Minibinder design against a STAS/SEC14 domain-containing protein

The target is a STAS/SEC14 domain-containing protein, possibly just one domain of it.

Target sequence: MKISTTQKRLEELSEIKYEVHIGKSSEVNYLEIMVLKFMGVYGFGSTGNSDAIFMRAIGEAVLEAWEPGALIIDLSELSYEWGDQLEYVFGMGSYKYRDMPFPIALIVGDKSEEAIRTLLVGIKSTKGLNEIGWVFKEISDAWNYIETKLKEYDSQKLL

The starting design is a helical minibinder of 82 residues: SGNFNVYEVMPAFFRALRKILADEDISEDDAELAFDLAGERGLEIAEEALAEGDTAEEAKQKLDDYNASDELRDTIEEVKNR

Co-folded model of the target and the binder:
Amino acid sequence: MKISTTQKRLEELSEIKYEVHIGKSSEVNYLEIMVLKFMGVYGFGSTGNSDAIFMRAIGEAVLEAWEPGALIIDLSELSYEWGDQLEYVFGMGSYKYRDMPFPIALIVGDKSEEAIRTLLVGIKSTKGLNEIGWVFKEISDAWNYIETKLKEYDSQKLL
Amino acid sequence: SGNFNVYEVMPAFFRALRKILADEDISEDDAELAFDLAGERGLEIAEEALAEGDTAEEAKQKLDDYNASDELRDTIEEVKNR
């Protein structure tokens, strides 16, 4: 039997870059909040499918490595115009944290906000970005949302 | 000045296309399919403009022309009637 393999690297899927930043929650001081930032260009439509696979894979890996109590996905420096597989990325950690609350917030930038609005609520919807509840334009607002959620869950003994 | 980054001209085009489709009398599913098709076409137009040595302003004009075109109208109608 002849065995044939080809070397693969995750970076073959996407040129998108990422950074992981971790800080302690001030409201629930035994928990950490991860900020996972993606930077670059998400491919249009199905061209972006490999970008979504990459982003989700990185997300699951960093959640496994550092096991934060909450996540902020920072897309403020990501160019995104179209592709429904980006929503798959927002599902990162769903299995790992299936038995506990795991609050997630999203930060959007000028190059992604309208596209993400329509991804989440549809092209025909008049619902504004500010009505989505977990989507923000500034890290401070996303962080405050996460702190509020963690405080609520801690008070309910759900963490 | 005949060089531009395709991704610098595309946001205005996609924003206008979204508004056009939001205003159309079509379903959400039809609007999404039309956006997918027309968005791909817009990218082709911008890349062809870059290859031809157009300026950013010339490329934006071609994209604006496409958004006002019978070609876009035909795409919307074809999606609507499939």
């Amino acid at each position: 039997m002849k065995i044939s393999t080809t070397q693969k690297r995750l970076e073959e899927l996407s040129e998108i870059k990422y950074e992981v930043h971790i800080g302690k929650s001030s409201e629930v001081n035994y928990l950490e909040i991860m900020v996972l930032k993606f930077m670059g260009v998400y491919g249009f439509g199905s061209t972006g499918n490999s970008d979504a696979i990459f982003m989700r894979a990185i997300g699951e890996a960093v959640l496994e490595a550092w096991e934060p109590g909450a996540l902020i996905i920072d897309l403020s420096e990501l160019s995104y115009e179209w592709g429904d597989q980006l929503e798959y990325v927002f599902g990162m950690g769903s299995y790992k944290y299936r038995d506990m609350p795991f609050p997630i917030a999203l930060i959007v930038g000028d190059k992604s906000e309208e596209a993400i609005r329509t991804l989440l609520v549809g092209i025909k919807s008049t619902k504004g970005l500010n009505e989505i509840g977990w989507v923000f334009k500034e890290i401070s607002d996303a962080w405050n949302y996460i702190e509020t959620k963690l405080k609520e869950y801690d008070s309910q003994k759900l963490l | 000045s005949g060089n531009f980054n395709v991704y610098e001209v595309m946001p205005a085009f996609f924003r206008a296309l979204r508004k056009i489709l939001a205003d159309e009398d079509i379903s959400e599913d039809d609007a999404e399919l039309a956006f997918d098709l027309a968005g791909e076409r817009g990218l082709e137009i911008a890349e062809e403009a870059l290859a031809e040595g157009d300026t950013a302003e010339e490329a934006k004009q071609k994209l604006d022309d496409y958004n006002a075109s019978d070609e876009l109208r035909d795409t919307i109608e074809e999606v609507k009637n499939r």

The site combines target loop residues Val41, Phe44, Glu81, Trp82 and Gly122 to Ser125 with helical residues Glu114, Ala115 and Thr118. The binder faces it with its first two helices and the loop between them. The effect of each mutation is inferred from a model, so structures and outcomes alike are computed, not measured. Each round modifies the reference, meaning the best design so far.

Round 1 makes G2S in a binder loop and A38L in helix 2, where neither original residue holds a steady contact with the target. The variant's predicted grip neither tightens nor loosens. Ser2 and Leu38 also make no lasting contact, which may explain why they are tolerated. The starting design remains the reference.

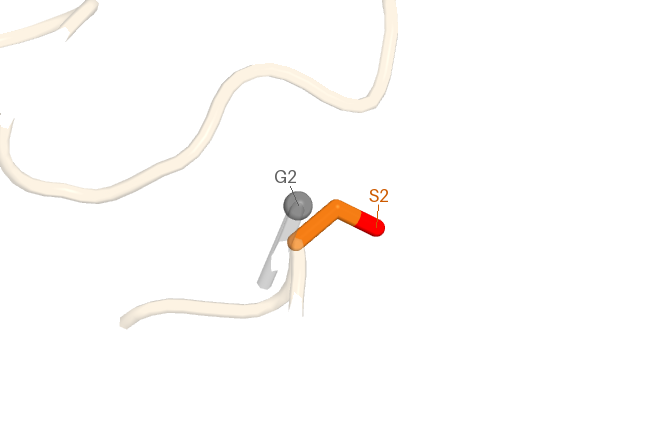
G2S, with no target residue near enough to draw; close-ups show old side chains in gray, new ones in orange and target residues in blue. Here and below, any dashes link polar atoms that lie close in one sampled model; the description keeps to bonds found in a majority of the models.

Round 2 makes S27P just before helix 2, where the serine only grazes target Lys124. S27P is a predicted gain for binding and enters the reference. Pro27 has equally little contact, and binder Arg18 stops packing on target Glu114, so contacts do not explain the gain. Proline may stiffen the loop beside Lys124.

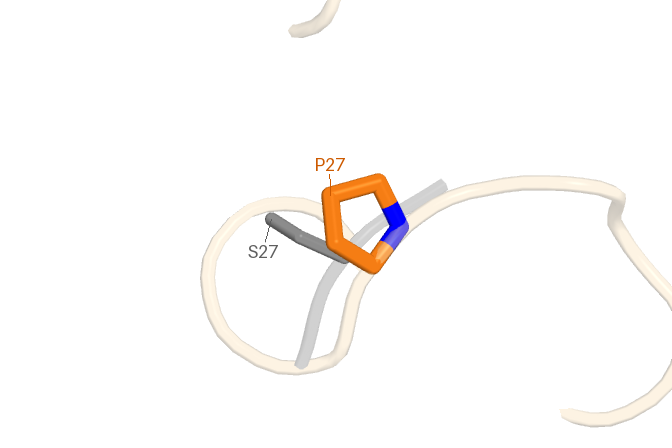
S27P, with no target residue within drawing range.

Round 3 makes R18K in helix 1. The arginine forms a salt bridge with target Glu81, hydrogen bonds to that residue's backbone and to Thr118, and packs on Ala115. R18K probably leaves the binder holding the target far less tightly in the model, and is dropped. No reliable pose emerges. Lysine keeps the charge, so the site appears to need the reach and spread of hydrogen bond donors that arginine's guanidinium group offers.

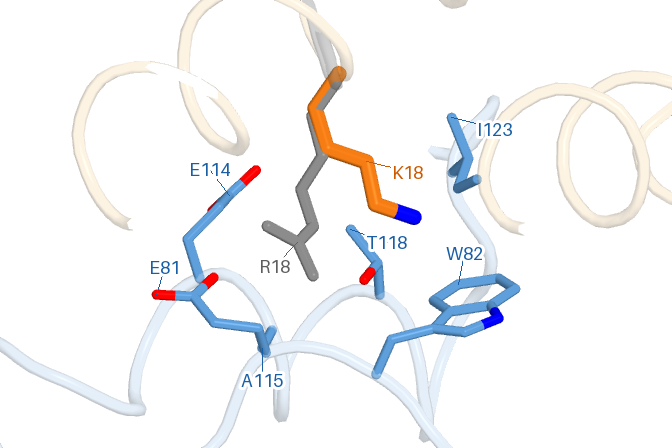
R18K laid onto the earlier pose, among target Glu81, Trp82, Glu114, Ala115, Thr118 and Ile123.

Round 4 makes G39L in helix 2, where the glycine lightly brushes target Phe44. G39L is expected to lower affinity sharply and is not kept. The model cannot place the binder with confidence. A plausible reading is that glycine leaves room for the Phe44 ring and leucine crowds it.

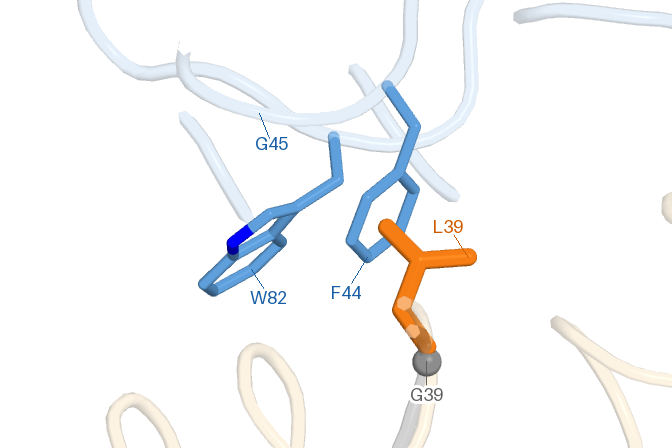
G39L superposed on the earlier pose, beside target Phe44, Gly45 and Trp82.

Round 5 tries G39V at the same glycine next to target Phe44. It yields a much looser predicted binder, again without a dependable pose, and Gly39 stays. Valine is smaller than leucine but branches close to the backbone. Together the two results suggest very little spare room here.

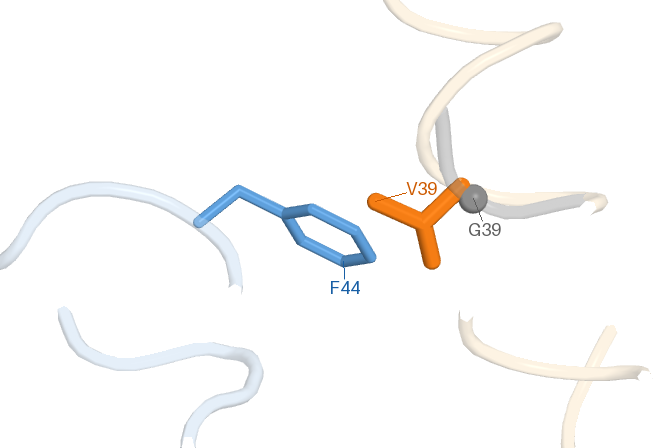
G39V placed on the earlier pose, beside target Phe44.

Round 6 pairs P11K with A22D in helix 1. Pro11 has only marginal contact with target Glu81, while the backbone of Ala22 hydrogen bonds to target Lys124. The modelled grip loosens greatly, and both are discarded. Each new charge might seem to complement its target neighbor, yet no trustworthy pose results, and the effects of the two cannot be separated.

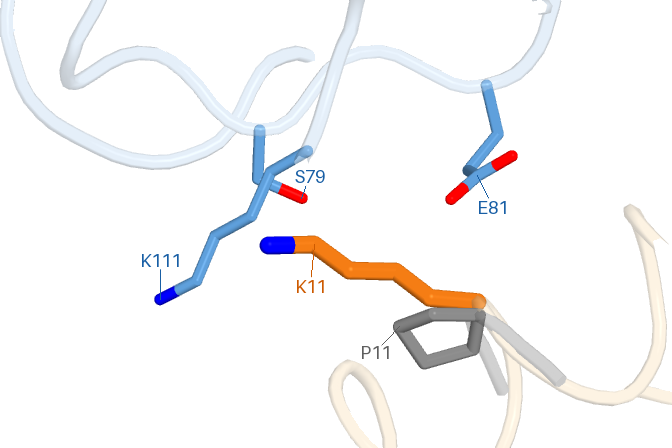
P11K laid onto the earlier pose, near target Ser79, Glu81 and Lys111.

Round 7 combines E28W and E32Q in helix 2. Glu28 packs along target Gly122, Ile123 and Lys124 and hydrogen bonds to the backbone of the last two, while Glu32 rests on target Trp82. The pair is a large predicted loss for binding and is set aside. The binder's placement becomes uncertain. Tryptophan cannot accept hydrogen bonds as a carboxylate does, a likely problem, though E32Q may contribute.

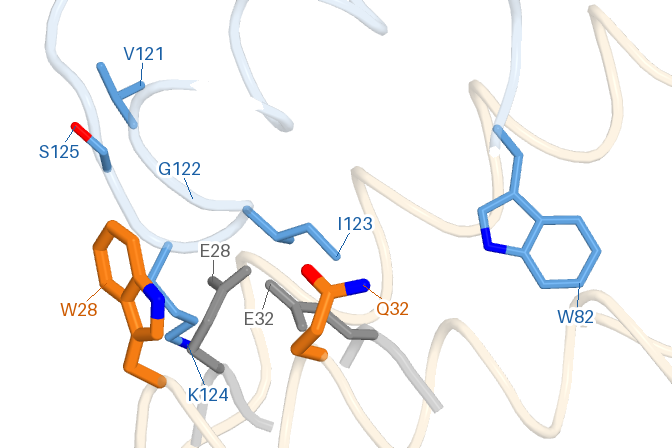
E28W and E32Q, with target Trp82 and Val121 to Ser125.

Round 8 makes F14M and E28M. Binder Phe14 packs against target Phe44 and Glu81, and Glu28 holds the backbone of the target's Lys124 loop. The model suggests that the pair leaves the binder attached far less tightly, so neither is kept. Met14 lies against Trp82 instead. Met28 still packs on the loop but forms no hydrogen bonds, and binder Leu21 loses its backbone bond to Lys124. New packing elsewhere along helix 1 evidently does not compensate, though either mutation could be responsible.

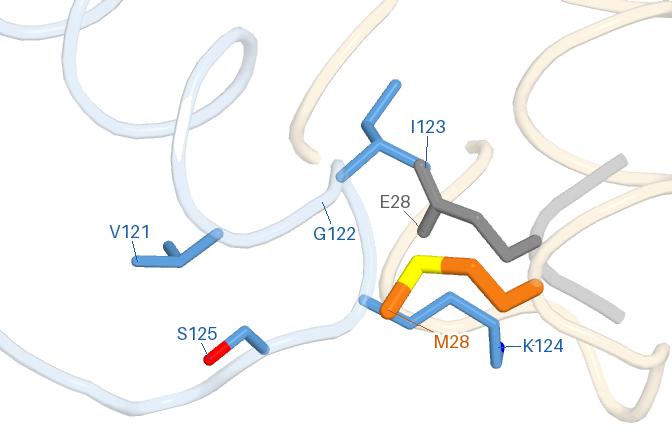
E28M against target Val121 to Ser125.

Round 9 brings R18Q, I26W, A31V and D36L. In the reference, Arg18 binds target Glu81 and Thr118, Ile26 skims Lys124, Ala31 packs on Ile123 and Lys124, and Asp36 packs against and hydrogen bonds to Trp82. The set is expected to lower affinity greatly and is rejected. No credible pose remains. Losing the arginine could be enough, judging by round 3, but the other mutations also add bulk or remove a polar group.

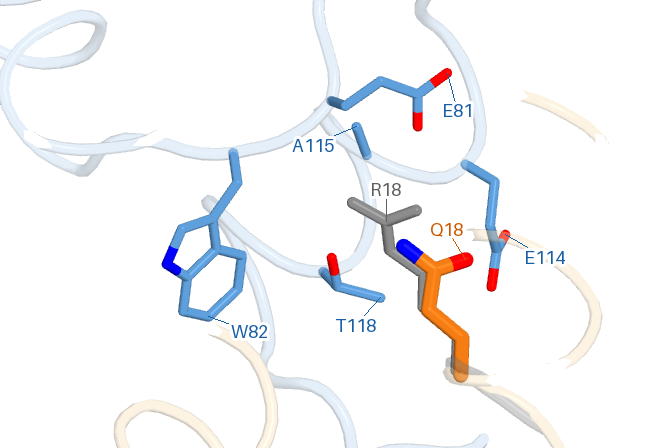
R18Q on the earlier pose, among target Glu81, Trp82, Glu114, Ala115 and Thr118.

Round 10 combines P11N and R18K, replacing the proline at the edge of target Glu81 and the arginine that pairs with it. This yields a far looser binder in the prediction, and the reference stands. The pose is again unresolved. R18K does as much alone, so the round shows only that Asn11 does not rescue it.

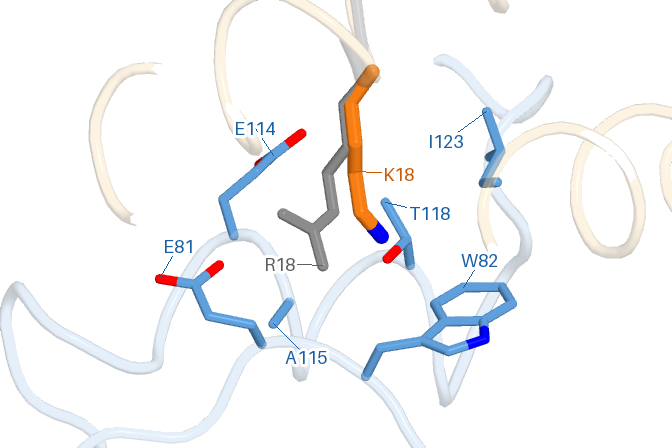
R18K overlaid on the earlier pose, with target Glu81, Trp82, Glu114, Ala115, Thr118 and Ile123.

Round 11 makes D36R, replacing the helix 2 aspartate that packs on and hydrogen bonds to target Trp82. The computed grip loosens, and Asp36 stays. Arg36 still packs on the ring but loses the bond, presumably because arginine cannot accept one from the indole NH. Helix 1 gains some packing, while binder Glu32 comes off Trp82 and Phe35 comes off target Phe44.

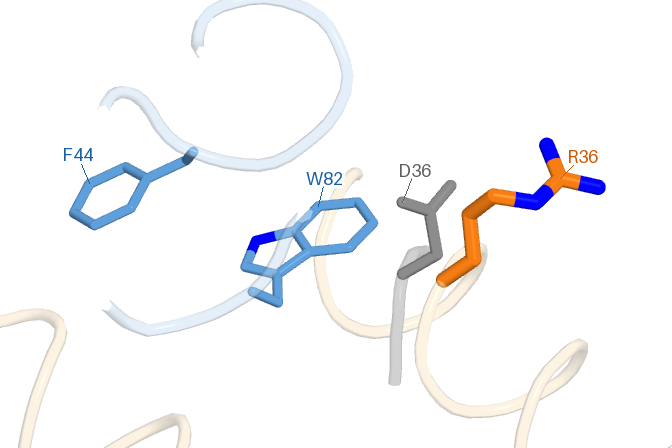
D36R beside target Phe44 and Trp82.

Round 12 makes Y7R in helix 1 and A56E in helix 3. Tyr7 packs on target Val41, and Ala56 has no steady contact. The pair is a predicted gain for binding, and both join the reference. Arg7 keeps Val41, reaches target Phe44 and hydrogen bonds to the backbone of target Tyr42, while Glu56 stays off the interface. Binder Met10, Pro11 and Phe14 gain packing, although Arg18 loses its salt bridge and Glu32 and Phe35 lose packing. The long, flexible arginine is the likelier cause, but it is not tested alone.

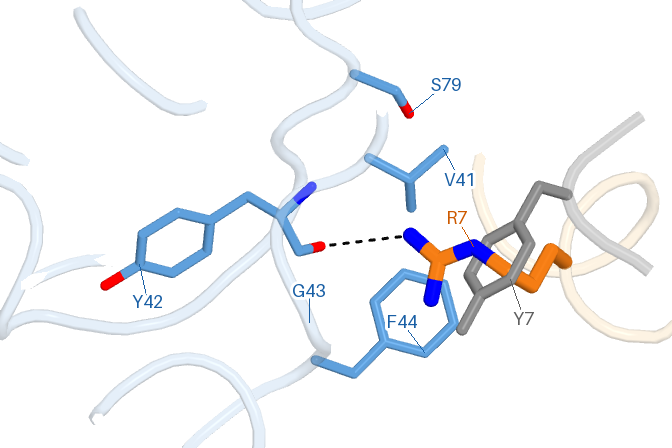
Y7R with target Val41, Tyr42, Gly43, Phe44 and Ser79.

Round 13 makes T75I in helix 4, where the threonine has no persistent contact with the target. The prediction is that T75I probably leaves the binder holding less tightly, and it is dropped. Ile75 makes no steady contact either, so the interface offers no explanation.

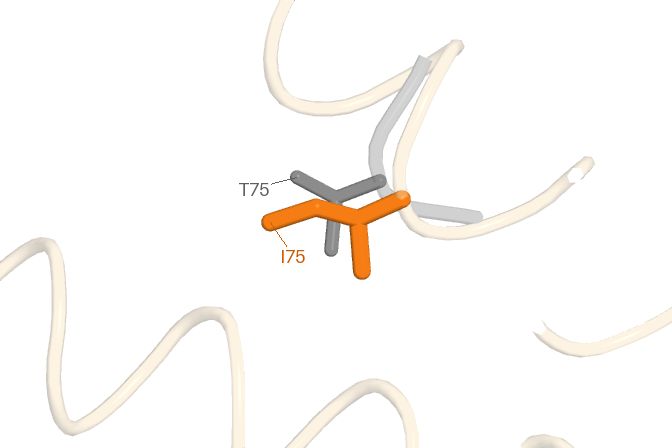
T75I, with no target residue close enough to show.

Round 14 combines D23H, P27R, E32I and D36N. Asp23 and Pro27 graze target Lys124, Glu32 now grazes target Ile123, and Asp36 hydrogen bonds to target Trp82. The set is expected to lower affinity and is not carried forward. His23, Arg27 and Ile32 remain peripheral, Asn36 keeps the bond and packs on Trp82, and the Arg18 salt bridge returns. These contacts do not account for the loss. Giving up the proline from round 2, or shedding negative charge near Lys124, might.

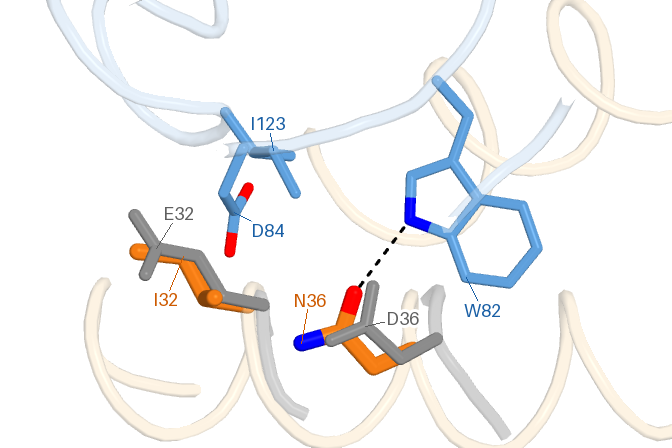
D36N and E32I, with target Trp82, Asp84 and Ile123.

Round 15 makes A12D, E24G, L50K and R73E. Of the original residues only Glu24, in the binder's loop, has a steady contact, a backbone hydrogen bond to target Lys124. The set yields a tighter predicted binder and becomes the reference. Gly24 keeps that bond, and binder Ile26 now packs on Lys124 and bonds to it through its own backbone. Arg18 regains its salt bridge, while Arg7 loses its Tyr42 and Phe44 contacts and Met10 leaves Phe44. Glycine may let the loop settle around Lys124, but the other three mutations, though off the interface, could share the credit.

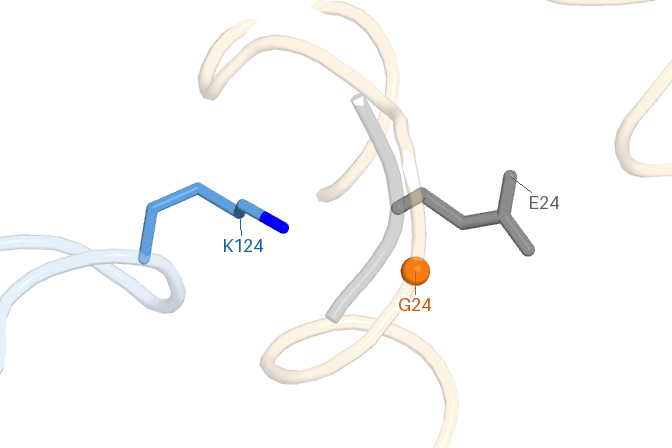
E24G next to target Lys124.

Round 16 pairs P11D with A31L. Pro11 sits at the fringe of target Glu81, and Ala31 packs on target Ile123. The predicted grip loosens drastically, and neither is kept. The model finds no convincing pose. Asp11 could repel Glu81, and Leu31 could overfill the space against Ile123; either would fit the result.

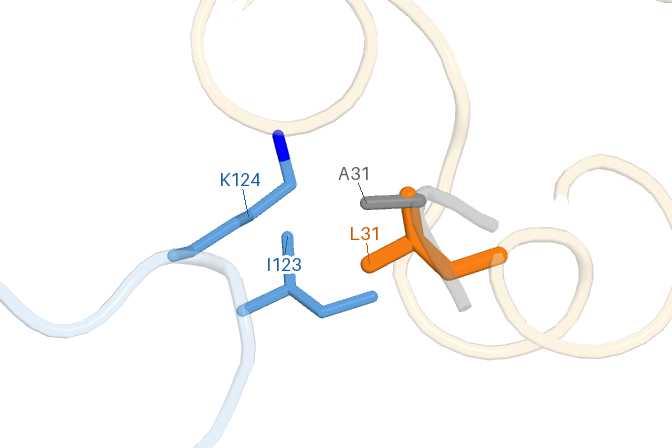
A31L beside target Ile123 and Lys124.

Round 17 makes G24Y, I26E, E28W and E40V. Gly24, Ile26 and Glu28 all hydrogen bond to target Lys124, the last two also packing on it, and Glu40 lightly touches target Phe44. The set is a large predicted loss for binding and is discarded. Tyr24 keeps its backbone bond and Val40 packs on target Trp82, but Glu26 and Trp28 hardly reach Lys124. The Arg18 salt bridge and some Glu32 and Phe35 packing also go, while helix 1 gains packing. Losing the hold on the Lys124 loop is a likely cause.

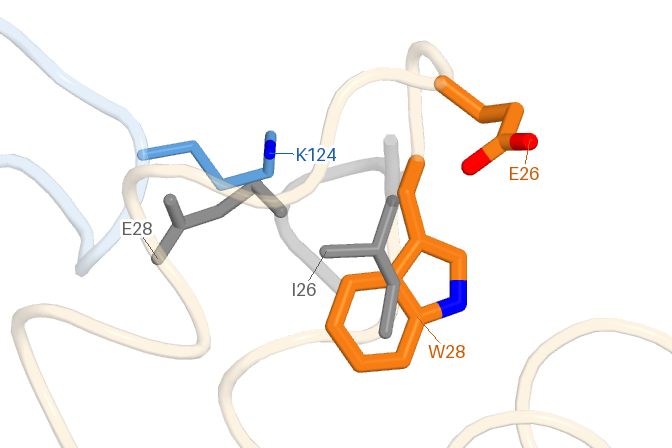
E28W and I26E near target Lys124, with the old binder laid onto the new pose.

The best design overall is the reference from round 15, carrying Y7R, A12D, E24G, S27P, L50K, A56E and R73E. It is predicted to bind far better than the start, with a confidently modelled interface.

Final sequence: SGNFNVREVMPDFFRALRKILADGDIPEDDAELAFDLAGERGLEIAEEAKAEGDTEEEAKQKLDDYNASDELEDTIEEVKNR

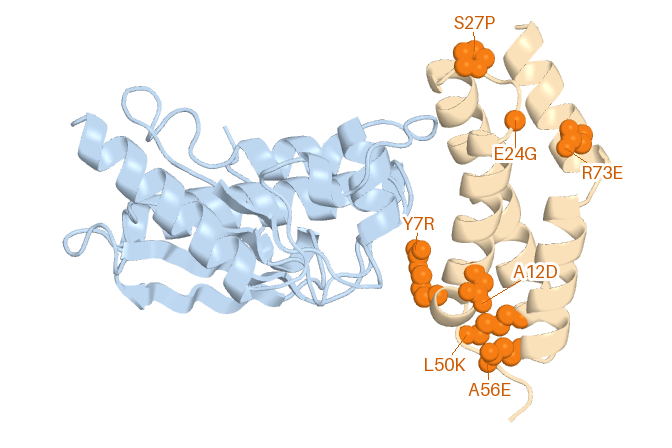
The final complex, with the target in pale blue, the binder in pale orange and side chains that differ from the start as orange spheres.

The predictions favor a binder with two polar anchors. One is arginine at position 18, paired with target Glu81, where even lysine falls short. The other holds the target's Gly122 to Lys124 loop, using Glu28 and the backbones of Leu21, Ala22, Gly24 and Ile26, with Pro27 alongside. Every variant lacking Glu28 fares much worse, though each carries other mutations too.

Between the anchors, the favored design sets the aromatic Phe14 and Phe35, along with Leu43, against target Phe44. It offers target Trp82 a hydrogen bond acceptor at position 36 and keeps the small Ala31 against target Ile123. Arg7, adopted together with Glu56, covers target Val41. The predictions argue against leucine or valine at Gly39, arginine at Asp36 and isoleucine at Thr75 and, less certainly, against replacing Pro11 or enlarging Ala31.